A binder at this site faced a mixed chemical problem: greasy methionine and aromatic side chains lay among glutamates, lysines and an arginine, so covering the nonpolar surface also meant accommodating charges. The target was a phage gp6-like head-tail connector protein from Thermoactinomycetaceae, and the binder was a nanobody, numbered here sequentially along its chain. All structures and outcomes were computed, with no affinity measurements behind them.

Target sequence: MTVDEVKALLRISGTQHDSYLSVILPMAKEFVTTYCNREFKDDQGAESFPDGVKIAIAKICEFHMKQSGVQSETLARHSVTYSNEYPSEIKTILNNYRRPKFV

Starting nanobody: QVQLQESGGGLVQPGGSLRLSCAASGRTSDFAAMGWFRQAPGKGREFVASIFKAGLVTDYTDSVKGRFTISRDNAKNTMYLQMNNLKPEDTATYYCAREKKFTLSRSESVFDHWGQGTQVTVSS

Modelled complex:
């Protein structure tokens, strides 16, 4: 999943957010992978997110973009705990993709 | 309930390499990230590197970029720090630590559990 795909899903034009999205997109991928307890890869080991997970990733990016209109890599590095701050619709989507954890 | 144990420290000449390991045990399911800090004699602990649980996000302090590589093996609950081209200023006690929150903060205050440390000494 690319910055251009996120921009398409959010209907963003232009390049003013590209630097910020280049930092936050990997963090959104990290969150959904950890939350779902699964690697989203095809049989070749390449990244392969289901469309529902791509929507959740885009919504996470949107959430961070709206908090302060930020285009700075520095603010992205100070992101707060995702599980308590994201809108519940993101978790509702992701719950359909979760796998059980073994302790 | 969480235990972190470092290993792999030692004495090495400048330009040499070491690989540190941090084995995690106990309740490890709630880790967001793990990291390495180091403390030279008479100084505070400073951030070295961190890696998030899925391994998709890493961070490095500027002085180690290109020389150190952080990695993890989730099946073994073990984090590694490959240290190449070691310099005398890398001499320190190296601590592994874990963070429960998804933050990119380099502050030791967000890391809530710590190992005992392993000594790395770089001298000619």
């Amino acid at each position: 999943m690319t910055v251009d795909e996120v921009k398409a899903l959010l209907r963003i034009s232009g390049t003013q957010h590209d630097s910020y999205l280049s930092v936050i997109l990997p963090m959104a991928k990290e969150f959904v992978t950890t939350y779902c307890n699964r690697e989203f890869k095809d049989d070749q080991g390449a990244e392969s997110f289901p469309d529902g997970v791509k929507i959740a990733i885009a919504k996470i990016c949107e959430f961070h973009m709206k908090q302060s209109g930020v285009q700075s890599e520095t603010l992205a590095r100070h992101s707060v705990t995702y599980s308590n701050e994201y809108p519940s619709e993101i978790k509702t989507i992701l719950n359909n993709y979760r796998r059980p954890k073994f302790v | 309930q969480v235990q972190l144990q470092e290993s792999g420290g030692g004495l090495v000449q400048p330009g040499g390499s070491l690989r540190l390991s941090c084995a995690a045990s106990g309740r490890t399911s709630d880790f967001a990230a793990m990291g390495w800090f180091r403390q030279a004699p008479g100084k505070g602990r400073e951030f070295v590197a961190s890696i998030f649980k899925a391994g998709l996000v890493t961070d490095y302090t500027d002085s180690v970029k290109g020389r150190f590589t952080i990695s993890r093996d989730n099946a073994k609950n073990t984090m590694y720090l490959q240290m190449n081209n070691l310099k005398p200023e890398d001499t320190a006690t190296y601590y592994c630590a874990r963070e429960k929150k998804f933050t990119l903060s380099r502050s030791e205050s967000v890391f809530d559990h710590w190992g005992q440390g392993t000594q790395v000494t770089v001298s000619s």

The starting design was the first lead. Its CDR2 loop lay along the target's helix around Met27 and Glu30, while CDR3 reached the target's Arg77 and Tyr82. Below, mutated residues are always the nanobody's, and the residues they touch are the target's.

Round 1 tried Ser29Thr + Phe52His + Leu56Asp. Ser29 grazed Lys101, Phe52 rested on Met27 and Glu30, and Leu56 lay against Lys29 and Glu30, with a backbone hydrogen bond to the latter. Predicted binding suffered badly, and no reliable binding geometry emerged. Trading nonpolar contacts for polar groups, including an acid beside Glu30, may have been costly, but no mutation was isolated.

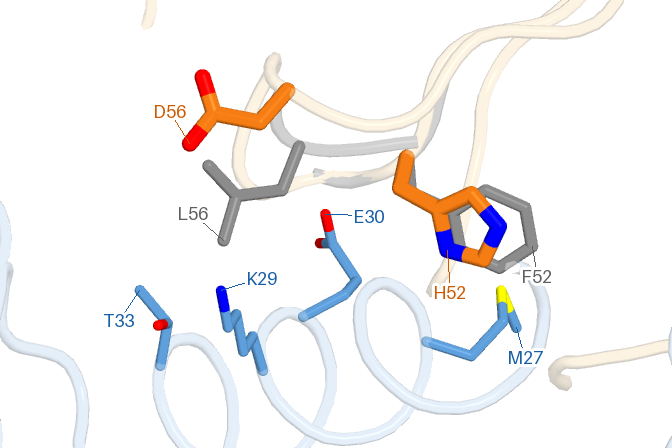
Leu56Asp and Phe52His laid onto the earlier pose near target Met27, Lys29 and Glu30, with old side chains gray, new ones orange and target residues blue, as in all close-ups. Dashes in these pictures mark polar contacts in a single prediction; the text follows the consensus of the predictions, so the two can differ.

Round 2 made Phe102Ile, replacing a CDR3 ring that touched Glu30, Phe31 and Tyr82. With this mutation, recognition was expected to deteriorate. The complex could not be modelled with confidence; perhaps the smaller side chain filled this aromatic patch less well in the starting design.

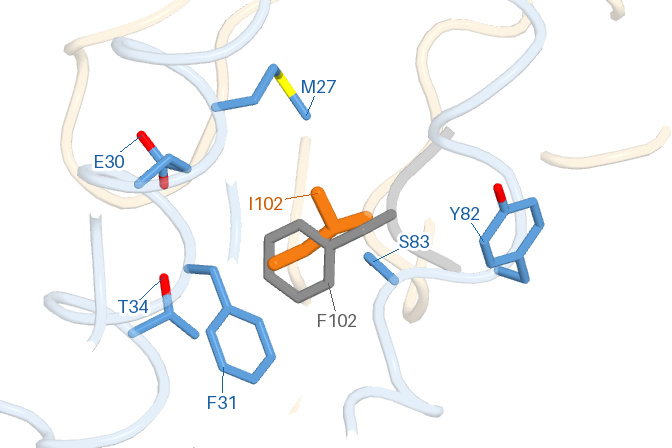
Phe102Ile beside target Glu30, Phe31 and Tyr82.

Round 3 tested Phe102Leu, swapping the same ring for a differently branched side chain. It weakened predicted affinity and left the placement uncertain. Since both isomers fell short, loss of the ring seemed a likelier cause than branching.

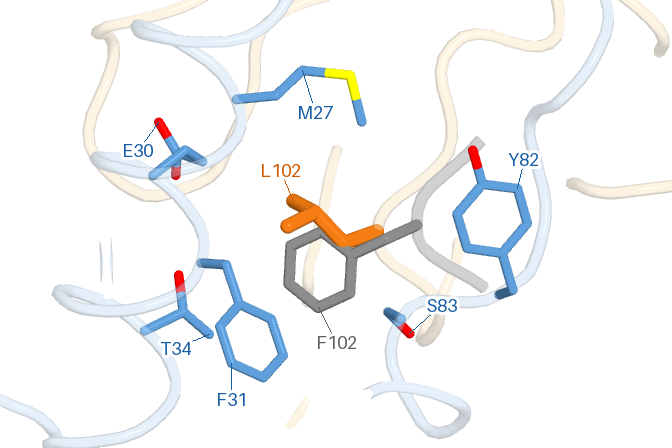
Phe102Leu beside target Glu30, Phe31 and Tyr82.

Round 4 combined Phe52Tyr + Gly55Lys + Phe102Val. Both phenylalanines bordered Glu30, one by Met27 and the other by Phe31 and Tyr82, while Gly55 only brushed Glu30. On this prediction, binding became much weaker, with no trustworthy pose. Crowding in CDR2 and a smaller residue in CDR3 could both have contributed.

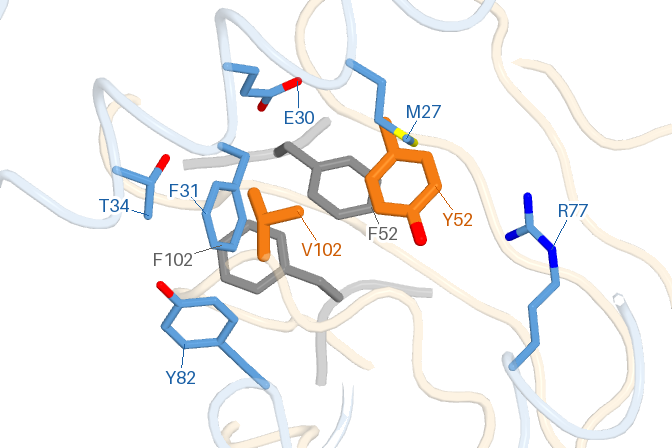
Phe102Val and Phe52Tyr near target Met27, Glu30, Phe31 and Tyr82.

Round 5 made Gly55Leu alone, adding a side chain where the loop skimmed Glu30. The takeaway was a steep decline in computed binding, and the nanobody found no convincing position. Glycine permits backbone angles that other residues resist, so this turn may have needed its flexibility or its small size.

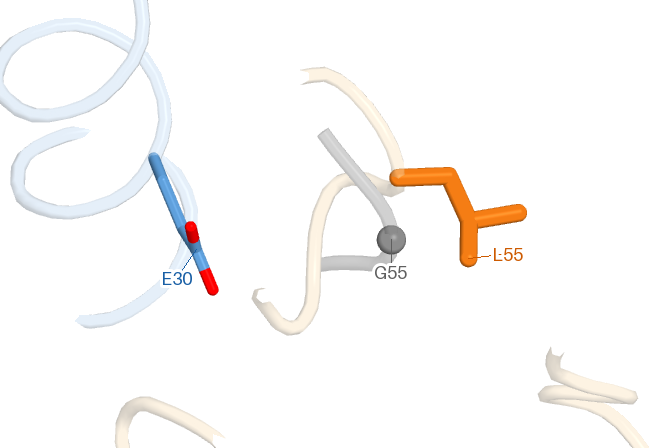
Gly55Leu next to target Glu30.

Round 6 tried Leu56Tyr, at the residue lying across Lys29 and Glu30. Here modelled binding improved, and the variant became the current lead. Tyr56 kept those contacts and the backbone hydrogen bond to Glu30. With the partners unchanged, the reason was unclear, though a broad ring plausibly covered the carbon stems of these charged residues better.

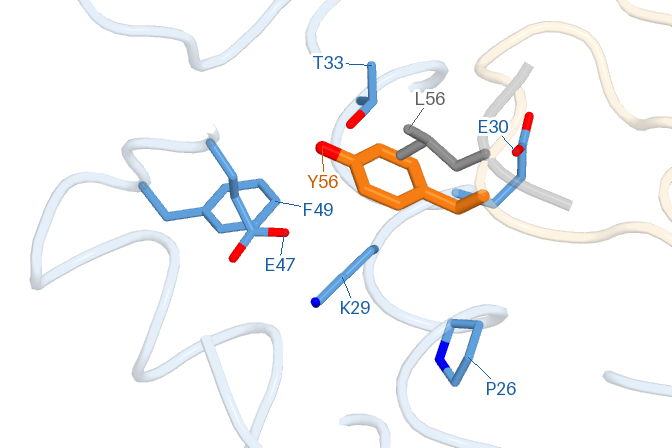
Leu56Tyr among target Lys29, Glu30, Glu47 and Phe49.

Round 7 applied Phe102Ile to this lead, in which the ring touched Glu30, Thr34 and Tyr82. Recognition was predicted to worsen. Ile102 retained only Tyr82, and although the nanobody's Ala54 gained contact with Glu30, that apparently did not compensate for the lost coverage.

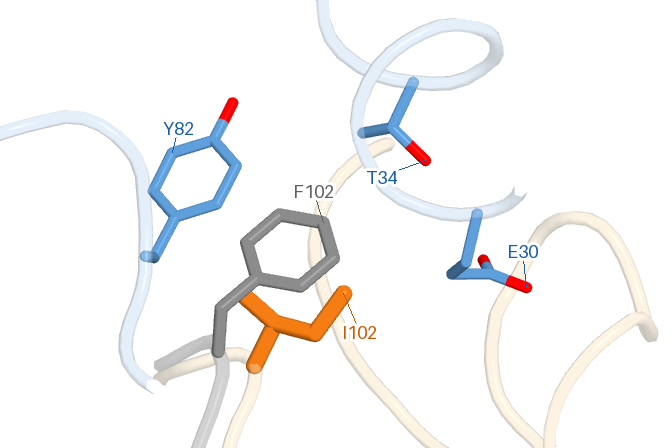
Phe102Ile with target Glu30, Thr34 and Tyr82.

Round 8 made Leu104Tyr, at a CDR3 residue then nestled against Met27 and Val80. The mutation lowered predicted affinity, and no dependable pose was found. A longer, rigid ring with a polar tip may have fitted this nonpolar spot poorly.

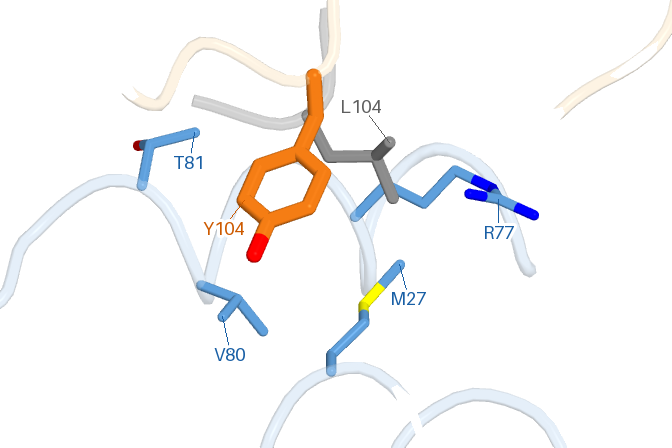
Leu104Tyr near target Met27, Arg77 and Val80.

Round 9 combined Ala33Arg + Ala54Gly + Phe102Ile. Ala33 had no lasting target contact, Ala54 touched Thr33 and hydrogen-bonded to Glu30 through its backbone, and Phe102 met Glu30, Thr34 and Tyr82. On this prediction, binding grew stronger, and all three mutations entered the current lead.

Arg33 made no persistent contact either, Gly54 kept the backbone bond, and Ile102 lay against Phe31, Thr34 and Tyr82. The nanobody's Asp30 gained a salt bridge to target Lys101, though its Arg27 also approached that like charge. Its Lys53 exchanged a backbone bond to Glu30 for contact with Thr33. Because isoleucine had lost ground on its own, the accompanying mutations probably reseated the loops, but none could be credited individually.

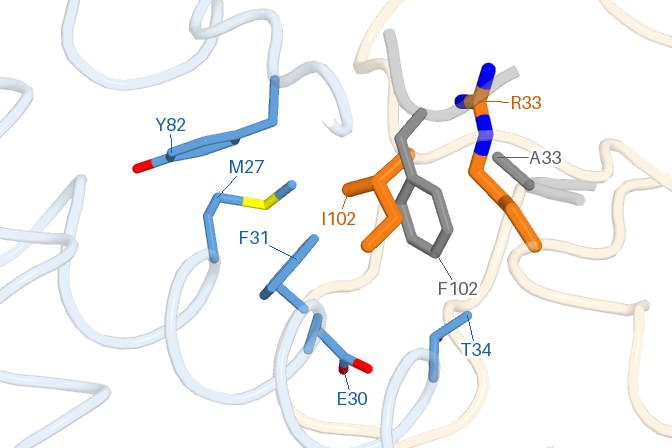
Phe102Ile and Ala33Arg with target Phe31, Thr34 and Tyr82.

Round 10 tested Glu99Ser, at a CDR3 position with no sustained target contact. The upshot was better computed binding, and the mutation joined the current lead. Ser99 also stayed off the target, but the nanobody's Arg27 no longer sat near target Lys101, and its Tyr56 went from hydrogen bonding with Glu47 to resting against it. The benefit was presumably indirect, perhaps through loop shape or reduced negative charge.

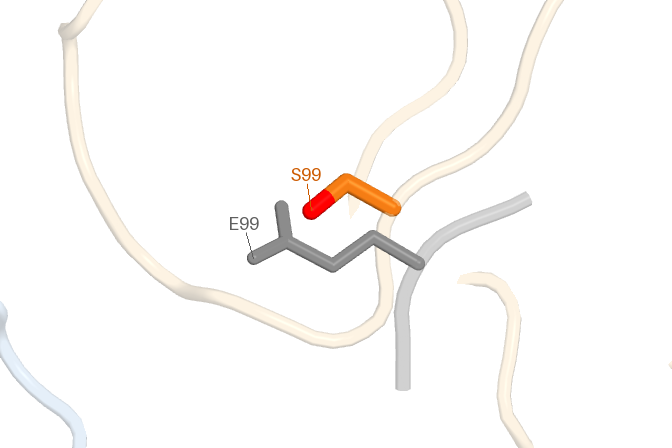
Glu99Ser, with no target residue close enough to draw.

Round 11 tried Phe52Leu + Tyr56Ile + Ile102Phe. Phe52 covered Met27 and Glu30, Tyr56 spanned Lys29, Glu30, Glu47 and Phe49, and Ile102 touched Thr34 and Tyr82, sharing a backbone-to-backbone hydrogen bond with the latter. Predicted binding suffered severely, and the pose became uncertain. Removing two CDR2 rings was a plausible cause, although the returning Phe102 might also have fitted poorly here.

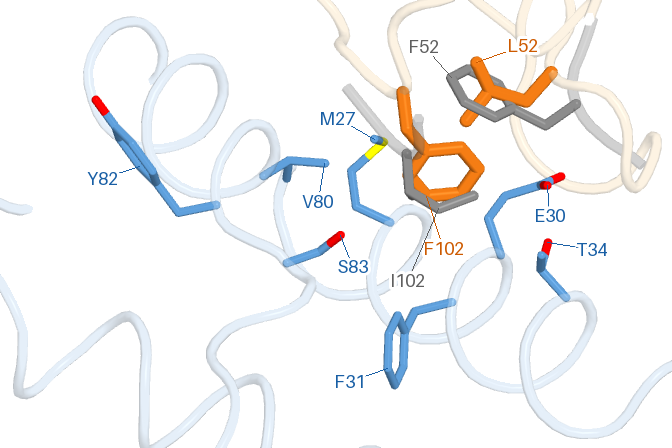
Ile102Phe and Phe52Leu near target Met27, Glu30, Thr34 and Tyr82.

Round 12 made Val110Ile, at a CDR3 residue without a regular target partner. Recognition was expected to continue about unaltered, so the current lead stayed. Ile110 found no partner either, consistent with a conservative change away from the interface.

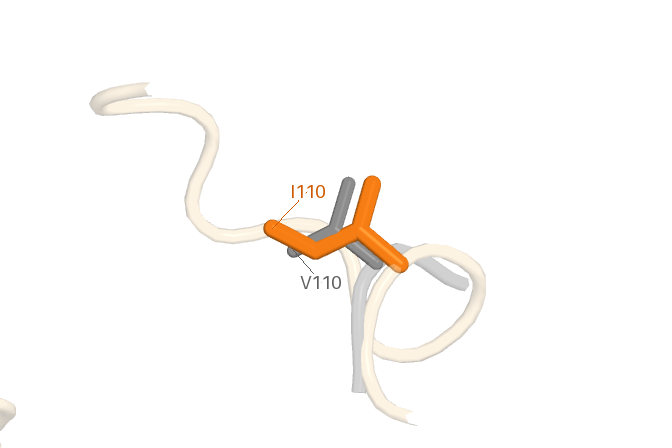
Val110Ile, with no target residue within drawing range.

Round 13 combined Gly54Asn + Tyr56Ile + Lys100Asp. The Gly54 backbone hydrogen-bonded to Glu30 and Lys41, Tyr56 stretched from Lys29 and Glu30 to Glu47 and Phe49, and Lys100 had no stable contact. The set sharply weakened predicted affinity and gave no credible complex. A stiffer turn, the missing ring or the reversed charge could each have been responsible.

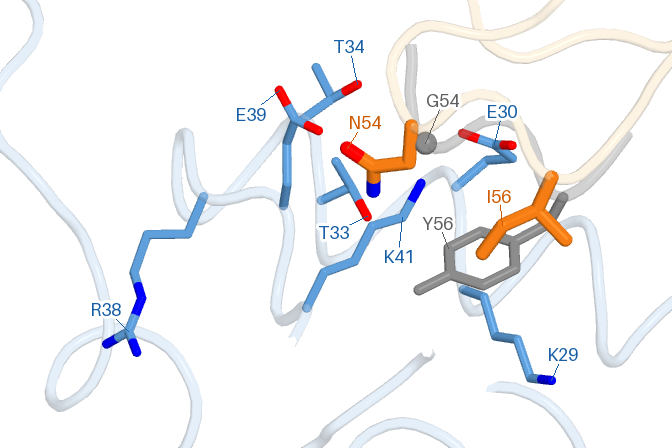
Tyr56Ile and Gly54Asn laid onto the earlier pose near target Lys29, Glu30 and Lys41.

Round 14 tested Leu104Asp, where leucine sat against Met27 and Arg77. On this prediction, binding became far weaker. The nanobody shifted, and Asp104 made a backbone hydrogen bond to Asn37 instead of pairing with Arg77. Its Ser29 left Lys101, its Tyr56 left Glu47, and its Ile102 lost the backbone bond to Tyr82. As with tyrosine, the result suggested that this spot preferred a nonpolar side chain of leucine's shape.

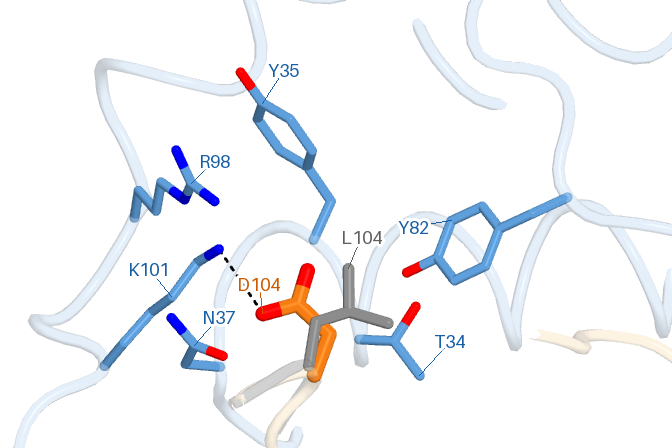
Leu104Asp, with the old binder laid onto the new pose, near target Asn37, Tyr82 and Lys101.

Round 15 made Asp30Thr, at the CDR1 residue salt-bridged to Lys101. The takeaway was that modelled binding held roughly steady, and the current lead was kept. Thr30 had no enduring contact, while the nanobody's Thr103 picked up target Thr81. Either the bridge was worth little, as is common near solvent, or the new contact offset its loss.

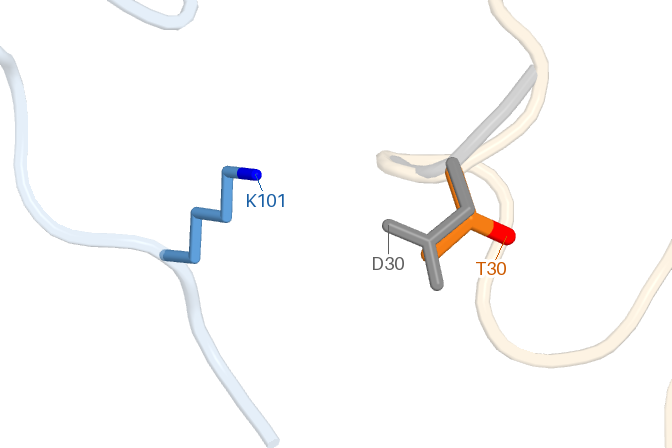
Asp30Thr near target Lys101.

Round 16 tried Phe52His + Ile102Phe + Leu104Val. Phe52 and Leu104 both touched Met27, along with Glu30 and Arg77 respectively, while Ile102 met Thr34 and Tyr82. Predicted binding suffered heavily. His52 kept only Glu30, Val104 merely grazed Val80 and Thr81, and the new phenylalanine contacted Glu30, Phe31, Thr34 and Ser83 but lost Tyr82. Hydrogen bonds were also rearranged elsewhere. Uncovering Met27 and losing Tyr82 seemed likely costs, though the mutations could not be separated.

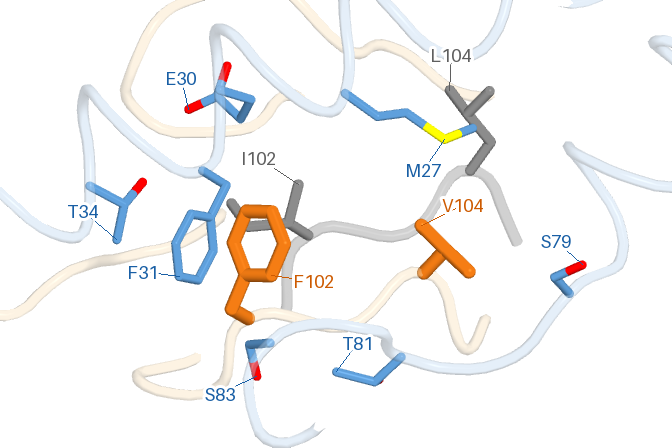
Ile102Phe and Leu104Val near target Met27, Phe31, Thr34 and Thr81.

The best design overall came from round 10 and carried Ala33Arg + Ala54Gly + Leu56Tyr + Glu99Ser + Phe102Ile. It was predicted to bind far better than the start, with a confidently modelled interface.

Final nanobody: QVQLQESGGGLVQPGGSLRLSCAASGRTSDFARMGWFRQAPGKGREFVASIFKGGYVTDYTDSVKGRFTISRDNAKNTMYLQMNNLKPEDTATYYCARSKKITLSRSESVFDHWGQGTQVTVSS

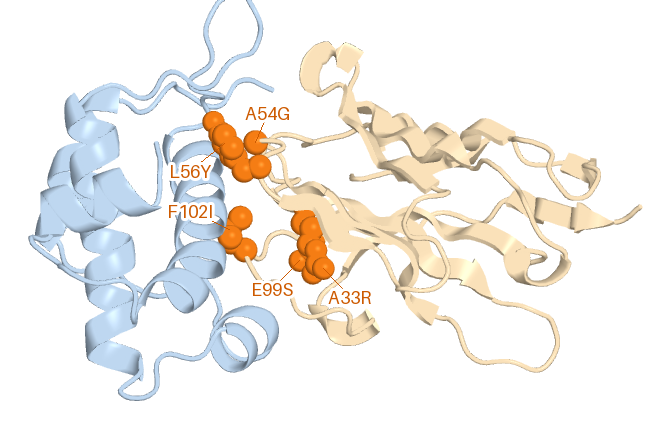
The whole final complex, with the target pale blue, the binder pale orange and side chains that differ from the start as orange spheres.

For this target, the predictions favored a CDR2 that held Glu30 through backbone hydrogen bonds from nanobody positions 54 to 57, with glycine at 55 and a small residue at 54. They favored tyrosine at 56, spread over the target's Lys29, Glu30, Glu47 and Phe49. Target Met27 was best covered by the nanobody's Phe52, Val57 and Leu104, although Phe52 was only ever replaced alongside other mutations and Val57 never was.

Nanobody position 102 called for a hydrophobic residue against target Tyr82: phenylalanine in the early designs, with isoleucine succeeding only alongside Ala33Arg + Ala54Gly. Away from the target, serine was preferred to glutamate at 99, while the mutations at 30 and 110 mattered little. The predictions argued against bulk at 55, an acid or a large ring at 104, and combinations that stripped the aromatic rings from CDR2.